Student: A loop near the start of this bacterial xylose isomerase-like TIM barrel domain-containing protein carries a tyrosine, right at the site where a nanobody design is modelled.

The target sequence is: MNQYPFRLGTTSYIIPAEILPNVRYLAGKVQDVELVLFEVEEGSGNLPNSKQIAELCNIAADNDLTYTVHLPLDLRLADDGSPLHTSLEKAKRVIDCTRELDPWAYVLHLDGKSVRGGAVTKVMRHWQDNAVRSLEIVGRWAGDLKKLAVENIEGYPLNFYEPVLEQIAVSRAVDIGHLWLDHNDPVAYLRKALPRTSVIHIHGIDGRDHKSLAHVPAEKLHAVFDELVRAKYQGVLTIEVFSEDDFLTSCAAIKAIMKEKTFFPA

The starting nanobody is: QVQLQESGGGLVQAGGSLRLSCAASGSIDSFSIFTWYRQAPGKQREWVATMLTDSIYKYASSVEGRFTLSRDNAKNTVYLQMNSLKPEDTAVYYCNLMDQRQDYWGQGTQVTVSS

Folding the sequences together gives this model.
């Protein structure tokens, strides 16, 4: 069983198979699986059918396993301010499909591309208001605003989402790999973010994003996990990788880091 | 950011073959979904085939057994091998790449199958 204070997880695509074989492979190895779901336009996607959902529920019950769900597109309203944007349409279908699983969180991104480079106050405030409205809509579908975990993403100013998060009681998702890529201090960020954080994503880089933590210098891993232990983080920590080798070597890296630390429940 | 460029379209007689390419430039996530769509004049865009991972491929029933997806990771290129082409395969073929944040579209390549 997992001996960490947090729930260790990884993605639903660790072995070269569909979601169910992956979850069966991961059962007993992790405490959470991030379901990587998409719906292609006017075609086939990977959304589980009702029979597959029932089996995922059984696996979760038998193994003390939770699921997180990553929403497929950066969220925004349509240009006319209505919710008839494909990002919200796909989010609704994913939430409806997975509701029976009672996910730990729905991880999502807000689409700030139009204003991330800067905007006059009126334009920025309009974007922020629309972002809050998007979160309110998705929160009603999810049944709880705290199930929504808003993730920091690469290429945005560090505090870009703070005015939105001040206006709506959603959770945070913290992606440590994105902070490393943007040359930000993940420990400083975590000290501010952890009280609202329900999901942490962590991964290394080896030419591509989402690679093994074995590529991360041990001192950077120590700094992050020291902060998680100090703060008594009990949420999900997702090794966001997409191969068995990257998963196994990342697990080994975390094990080595954590055995040097005192982290038992108070 | 990612940009997609399709190639390999053209005119072919019924029963012939073509290979379409979709070359992606920029940094591609370890998990990316490549999808081929097609659109004939006056018709709705139609799903053709999806590469979910390097080993999971899905095909529309109208093309299954005739079309084959493959990938060259060194070139960041996905291929659609189209065999036993029929006049109803005539369309503009579009490549789509989707990751967990957004999707990207190519500009399309014309395939014309003459009887």
């Amino acid at each position: 069983m997992n001996q960490y204070p947090f729930r260790l997880g990884t993605t639903s695509y660790i072995i070269p198979a569909e979601i169910l074989p992956n979850v069966r492979y991961l059962a007993g190895k992790v405490q959470d699986v991030e379901l990587v779901l998409f719906e292609v336009e006017e075609g086939s996607g990977n959304l589980p059918n009702s029979k597959q959902i029932a089996e995922l529920c059984n696996i979760a019950a038998d193994n003390d396993l939770t699921y997180t769900v990553h929403l497929p597109l950066d969220l925004r309203l349509a240009d006319d301010g209505s919710p008839l944007h494909t990002s919200l349409e796909k989010a609704k279908r994913v939430i409806d499909c997975t509701r029976e699983l009672d996910p730990w969180a729905y991880v999502l991104h807000l689409d700030g591309k139009s204003v991330r480079g800067g905007a006059v106050t009126k334009v920025m405030r309009h974007w922020q208001d629309n972002a809050v409205r998007s979160l309110e809509i998705v929160g009603r579908w999810a049944g709880d605003l705290k199930k929504l975990a808003v993730e920091n993403i690469e290429g945005y100013p560090l505090n870009f989402y703070e005015p939105v998060l001040e206006q709506i009681a959603v959770s945070r998702a913290v992606d440590i790999g994105h902070l490393w890529l943007d040359h930000n201090d993940p420990v400083a960020y975590l000290r501010k973010a952890l009280p609202r954080t329900s999901v942490i994503h962590i991964h290394g880089i080896d030419g591509r994003d989402h690679k093994s933590l074995a590529h991360v210098p041990a001192e950077k891993l120590h700094a992050v996990f020291d902060e998680l232990v100090r703060a008594k983080y009990q949420g999900v920590l997702t090794i966001e990788v997409f191969s068995e080798d990257d998963f196994l070597t990342s697990c080994a890296a975390i094990k080595a880091i954590m055995k040097e630390k005192t982290f038992f429940p108070a | 950011q990612v940009q997609l460029q399709e190639s390999g379209g053209g005119l072919v007689q019924a029963g012939g073959s073509l290979r379409l390419s979709c070359a992606a430039s920029g940094s591609i996530d370890s998990f990316s979904i490549f999808t081929w769509y097609r659109q004939a004049p006056g018709k709705q865009r139609e799903w053709v085939a999806t590469m979910l991972t390097d080993s999971i491929y899905k095909y529309a029933s109208s093309v299954e057994g005739r079309f084959t997806l493959s990938r060259d990771n060194a070139k960041n290129t996905v291929y659609l091998q189209m065999n036993s082409l029929k006049p109803e395969d005539t369309a503009v073929y579009y490549c789509n790449l989707m990751d967990q944040r957004q999707d990207y579209w190519g500009q399309g390549t014309q395939v014309t199958v003459s009887s």

How should I read the variants?

Tutor: Every structure and outcome here is predicted by computation, and none is measured. Each variant is made from the working design, the best so far, and compared with it. Swaps are always in the binder, and the residues they touch, such as that tyrosine, Y13, belong to the target.

Student: What does S30T+L52K+D99Q do? S30 in CDR1 hydrogen-bonds to the D209 backbone, L52 in CDR2 rests on Y13 and F38, and D99 in CDR3 grazes P72.

Tutor: It brings a large predicted loss, and no reliable pose emerges. Burying lysine against two aromatic rings may be costly, but the three swaps cannot be separated.

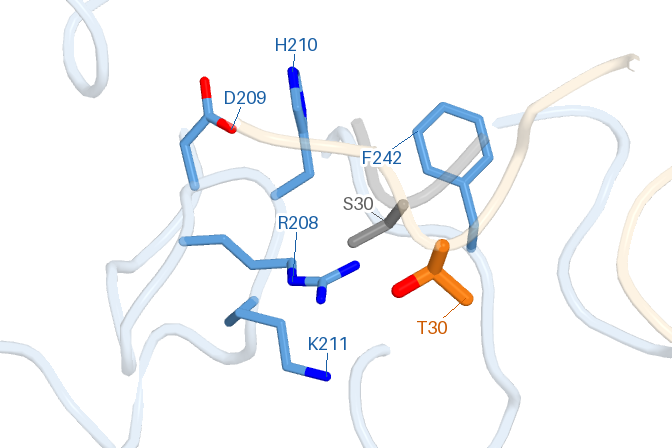
S30T near target D209 and H210, with the old side chain gray, the new one orange and target residues blue. The close-ups each come from a single predicted structure, whose polar contacts are dashed; the text follows the consensus of the predictions, so the two can differ.

Student: And F31V+L52E+K58T? F31 in CDR1 lies against Y13, V36 and F242, L52 against Y13 and F38, and K58 in CDR2 hydrogen-bonds to the G45 backbone.

Tutor: Predicted affinity is far lower, again without a dependable pose. Removing a ring and adding a charge probably both suit this nonpolar patch poorly.

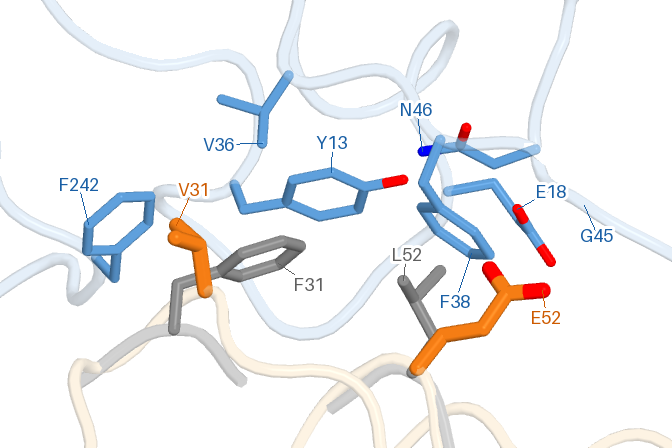
F31V+L52E laid onto the earlier pose, near target Y13, V36, F38 and F242.

Student: What about L52F+S55F+K58R, all in CDR2? L52 meets Y13 and F38, S55 brushes P16, and K58 bonds to G45.

Tutor: The modelled interface improves, and this becomes the working design. In a shifted pose, F52 adds V36, while F55 covers Y13, I15 and P16. R58 keeps the G45 bond, touches F38 and S44, and forms a salt bridge with E18. Broader nonpolar burial and the charge pair likely outweigh the lost contacts, including binder S30's bond to D209.

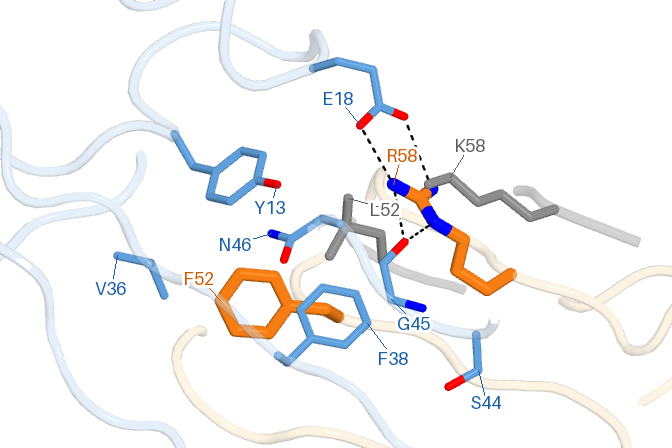
K58R+L52F among target Y13, E18, V36, F38 and G45.

Student: Binder S30 now sits against F242. What happens with S30D?

Tutor: Predicted affinity is about the same, so serine stays. D30 keeps F242 and makes salt bridges with R208 and K211. Those may only repay the cost of stripping water from the charges.

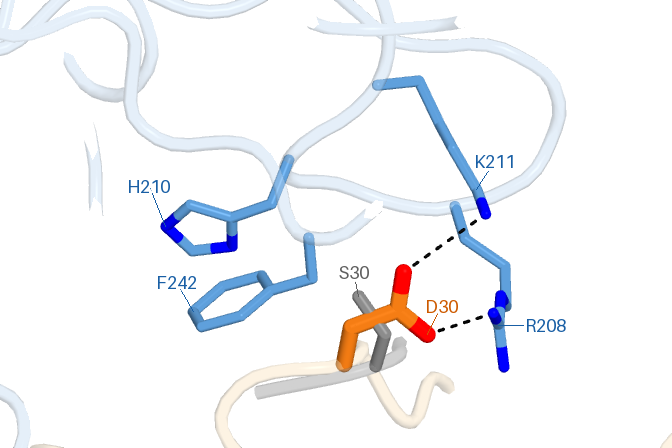
S30D beside target R208, K211 and F242.

Student: How does F52S+M98W+Q100F+R101F fare? F52 covers Y13, V36 and F38. In CDR3, M98 skims L73, Q100 lightly meets residues including D74 and H109, and the R101 backbone bonds to K113.

Tutor: It is far inferior by the score. The nanobody lands elsewhere, with W98 on K255 and F100 on K29, L248 and C251. Losing one ring while adding three to CDR3 may undermine the earlier fit.

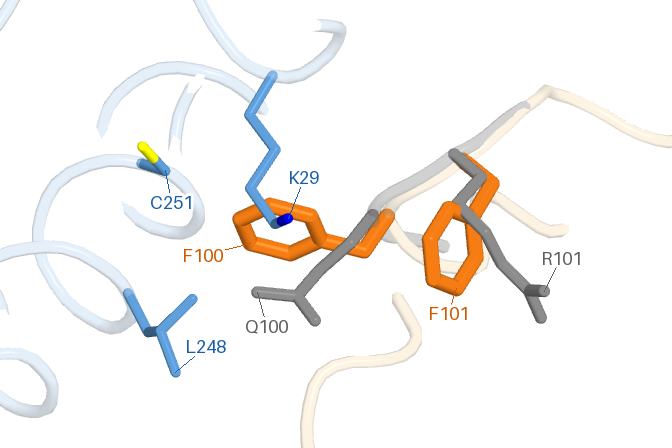
Q100F+R101F with target K29, L248 and C251, the old binder laid onto the new pose.

Student: D29 in CDR1 lies near the target's D209. What does D29S give?

Tutor: A predicted gain, and it is carried forward. S29 hydrogen-bonds to D209, its neighbor S30 bonds to D209 again, and binder F52 reaches F242. Replacing a repelling negative charge with a small hydrogen-bond donor is the likely reason.

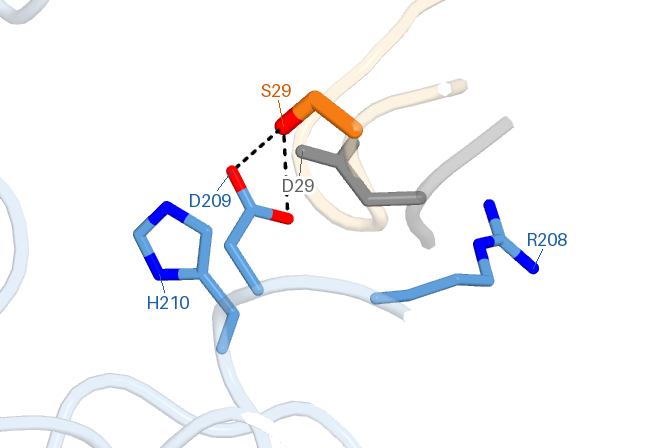
D29S beside target R208, D209 and H210.

Student: Take I28L+S29L+F31Y+F52L. I28 grazes R208, S29 bonds to D209, F31 contacts V36, H210, E240 and F242, and F52 contacts Y13, V36, F38 and F242.

Tutor: The modelled interface deteriorates sharply as the pose shifts. L29 loses the hydrogen bond, Y31 leaves H210 and E240 for Y13 and F38, and L52 rests only on N46. Together the swaps seem to unseat both aromatic anchors.

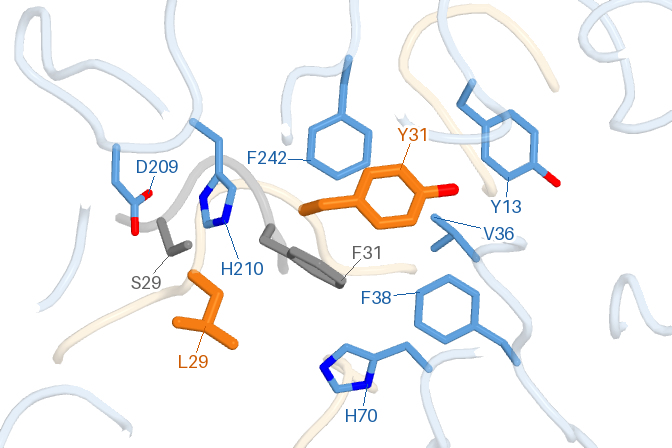
F31Y+S29L near target Y13, F38, D209 and F242.

Student: Binder F55 spans Y13, I15 and P16. What does F55S do?

Tutor: Predicted affinity is much lower. S55 retains only P16, and binder W47 and T50 lose contacts too. This single swap suggests that the ring both covers the target's Y13 loop and steadies the wider interface.

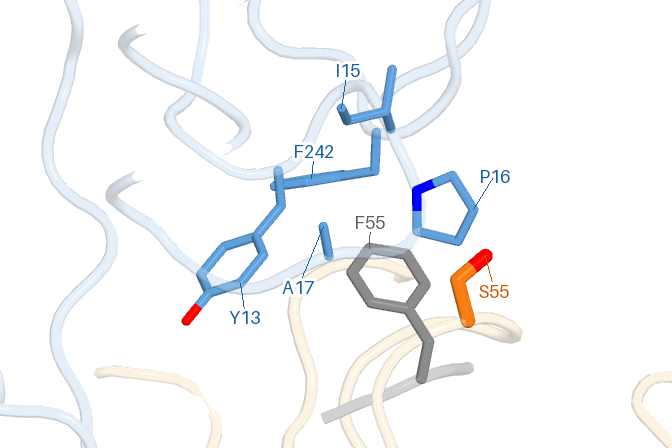
F55S beside target Y13, I15 and P16.

Student: And S30T+F52S+R58G? S30 bonds to D209, F52 fills the patch around Y13 and F38, and R58 engages E18, F38 and G45.

Tutor: The predicted loss is large. In a shifted pose, T30 makes only glancing contacts and G58 holds nothing steadily. S52 hydrogen-bonds to Y13, probably a poor exchange for a buried ring and a salt bridge.

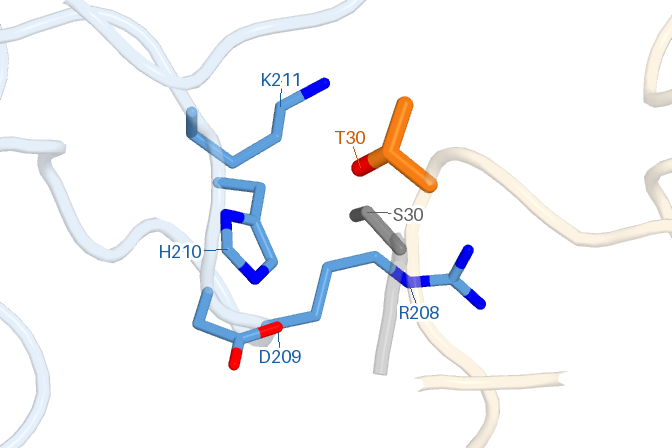
S30T near target R208, D209, H210 and K211.

Student: I56 in CDR2 touches Y13, E18 and F38. How does I56V compare?

Tutor: It is inferior by the score. Valine keeps both aromatic partners but no longer reaches E18, so isoleucine's extra carbon appears to fill useful space.

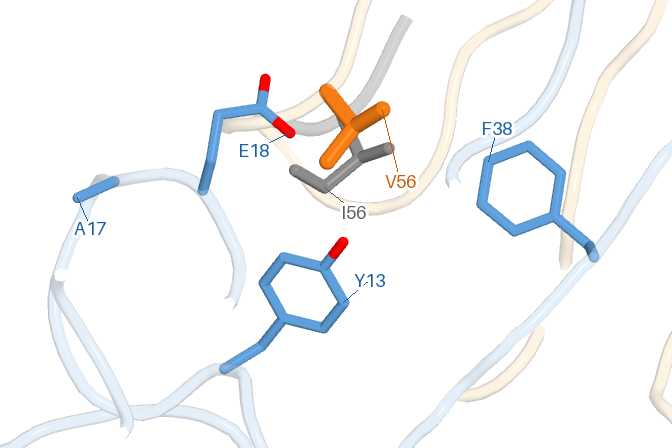
I56V among target Y13, E18 and F38.

Student: What follows from S29M+S30R+Q102V? Both serines bond to D209, while Q102 in CDR3 leans on K113 and bonds to R116.

Tutor: A large predicted loss. Those hydrogen bonds vanish, V102 finds no steady partner, and R30 puts a positive charge near R208. Lost bonds and repulsion plausibly both contribute.

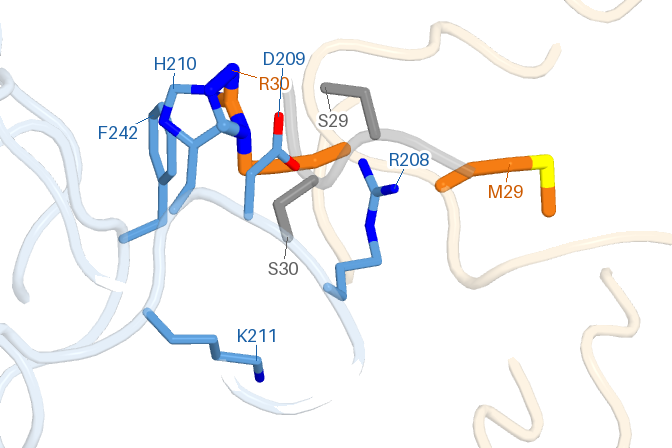
S30R+S29M near target R208, D209 and K211.

Student: Consider I33A+T50H+F52V+I56Y. I33 in CDR1 meets F38, T50 in CDR2 meets V40, and F52 and I56 share Y13 and F38.

Tutor: The modelled interface deteriorates. The pose shifts, and Y56 gains a hydrogen bond to E18, but V52 gives up V36 and F242, H50 leaves V40, and binder F55 slips off Y13. The new bond apparently cannot offset the thinner packing.

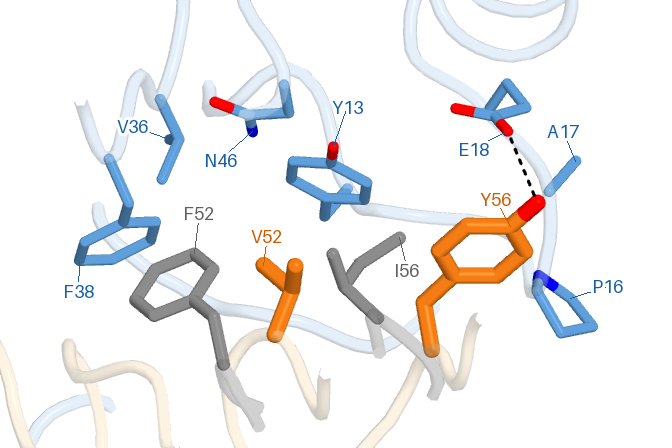
I56Y+F52V among target Y13, E18, V36 and F38.

Student: What about F55V, where the binder's ring lies over Y13, I15 and P16?

Tutor: Predicted affinity is lower, though the drop is smaller than with serine. V55 touches P16 and A17 but misses Y13 and I15. Nonpolar character seems to help here, and so does reach.

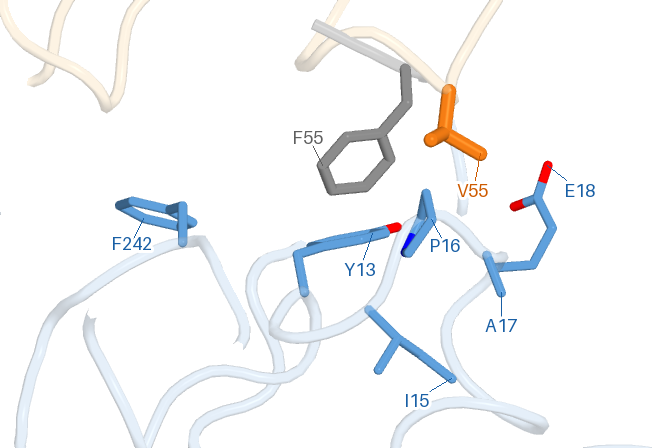
F55V beside target Y13, I15, P16 and A17.

Student: How about T50S+F52V+R58K? T50 touches V40, F52 the patch around F38, and R58 holds E18, F38 and G45.

Tutor: This variant is inferior by the score. K58 preserves the salt bridge but not the G45 bond, V52 keeps only F38, and S50 hardly reaches V40. Conserving charge is probably not enough when all three side chains shrink.

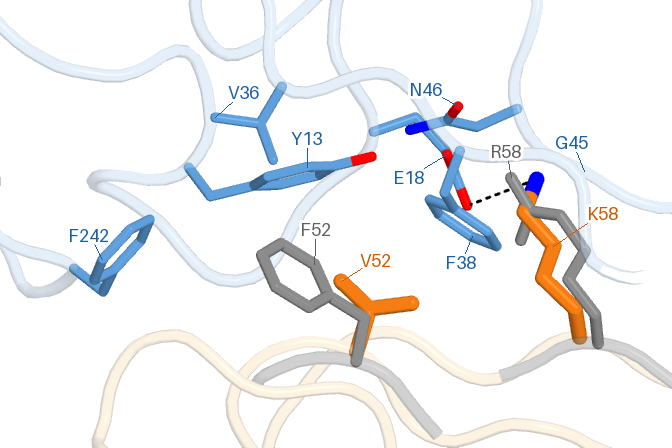
R58K+F52V near target E18, F38, G45 and N46.

Student: And I28V+I33T+F52R+R58Y? I28 brushes R208, I33 and F52 both lie on F38, and R58 pairs with E18.

Tutor: Predicted affinity is far lower, and the pose is too uncertain to assign contacts. Like the lysine and glutamate variants, it suggests that binder position 52 tolerates charge poorly, though none isolates that swap.

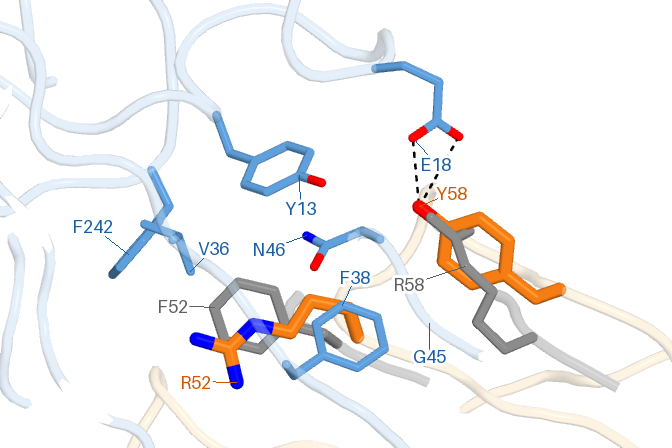
F52R+R58Y with target Y13, E18, V36 and F38.

Student: What does I33L+I56V+Q100S+R101S do? I33 touches F38, and I56 touches Y13, E18 and F38. Q100 rests on H109 and bonds to H178, while R101 lies against E154.

Tutor: It yields a predicted gain, and all four swaps enter the working design. L33 keeps F38, and V56 again loses E18. S100 touches L73, both new serines hydrogen-bond to D74, and the S101 backbone bonds to K113, though binder S29 loses its D209 bond. Since I56V alone is unfavorable, the other swaps probably compensate, perhaps by letting CDR3 settle against the D74 loop.

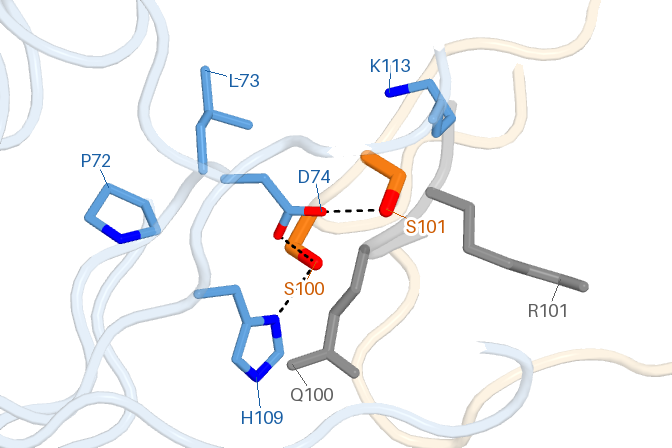
Q100S+R101S near target L73, D74 and K113, the old binder laid onto the new pose.

Student: What about S30D+T53V+M98Q? S30 bonds to the D209 backbone and touches H210 and F242, T53 in CDR2 grazes F242, and M98 grazes K90.

Tutor: Predicted affinity is essentially unchanged, so the working design stays. V53 settles onto F242, D30 loses the backbone bond, and Q98 remains peripheral. Small effects may cancel.

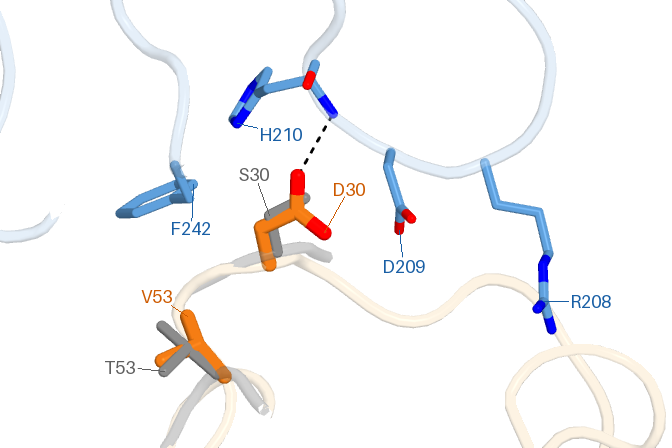
S30D+T53V near target D209, H210 and F242.

Student: Which design comes out best overall?

Tutor: The one carrying D29S+I33L+L52F+S55F+I56V+K58R+Q100S+R101S. It is far superior to the start by the score, and its interface is modelled with confidence.

Its sequence is: QVQLQESGGGLVQAGGSLRLSCAASGSISSFSLFTWYRQAPGKQREWVATMFTDFVYRYASSVEGRFTLSRDNAKNTVYLQMNSLKPEDTAVYYCNLMDSSQDYWGQGTQVTVSS

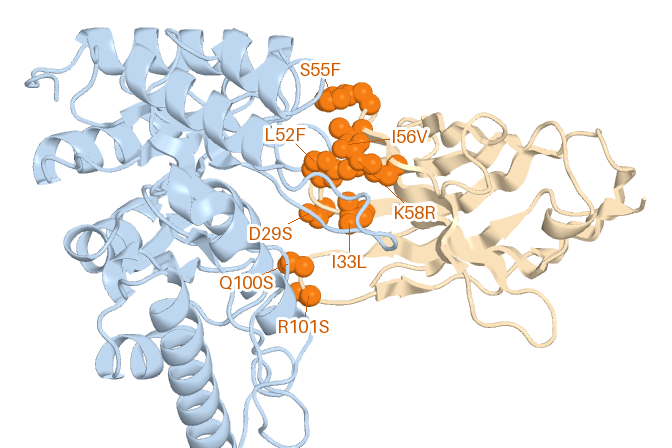
The final complex, with the target pale blue, the binder pale orange and side chains that differ from the start as orange spheres.

Student: So what does this target want from a binder?

Tutor: The predictions favor an aromatic core. Binder F31 and F52 together cover target Y13, V36, F38 and F242, while F55 spans Y13, I15 and P16. The case for F55 is the cleanest, because single swaps isolate it. Nonpolar side chains at binder positions 33 and 56 flank target F38, and binder T50 and framework W47 rest on V40.

Around that core, they favor arginine at binder position 58 to reach both E18 and G45, and a small neutral residue at 29 beside D209. Serines at 100 and 101 suit the target's D74 and K113, although their benefit, like that of R58, appears only in combination.

They disfavor smaller side chains at 55, a negative charge at 29, and combinations that shrink 52, charge it, or put arginine at 30 near target R208. Extra salt bridges from position 30 bring no predicted gain, so keep the aromatic packing intact and fit the polar contacts around it.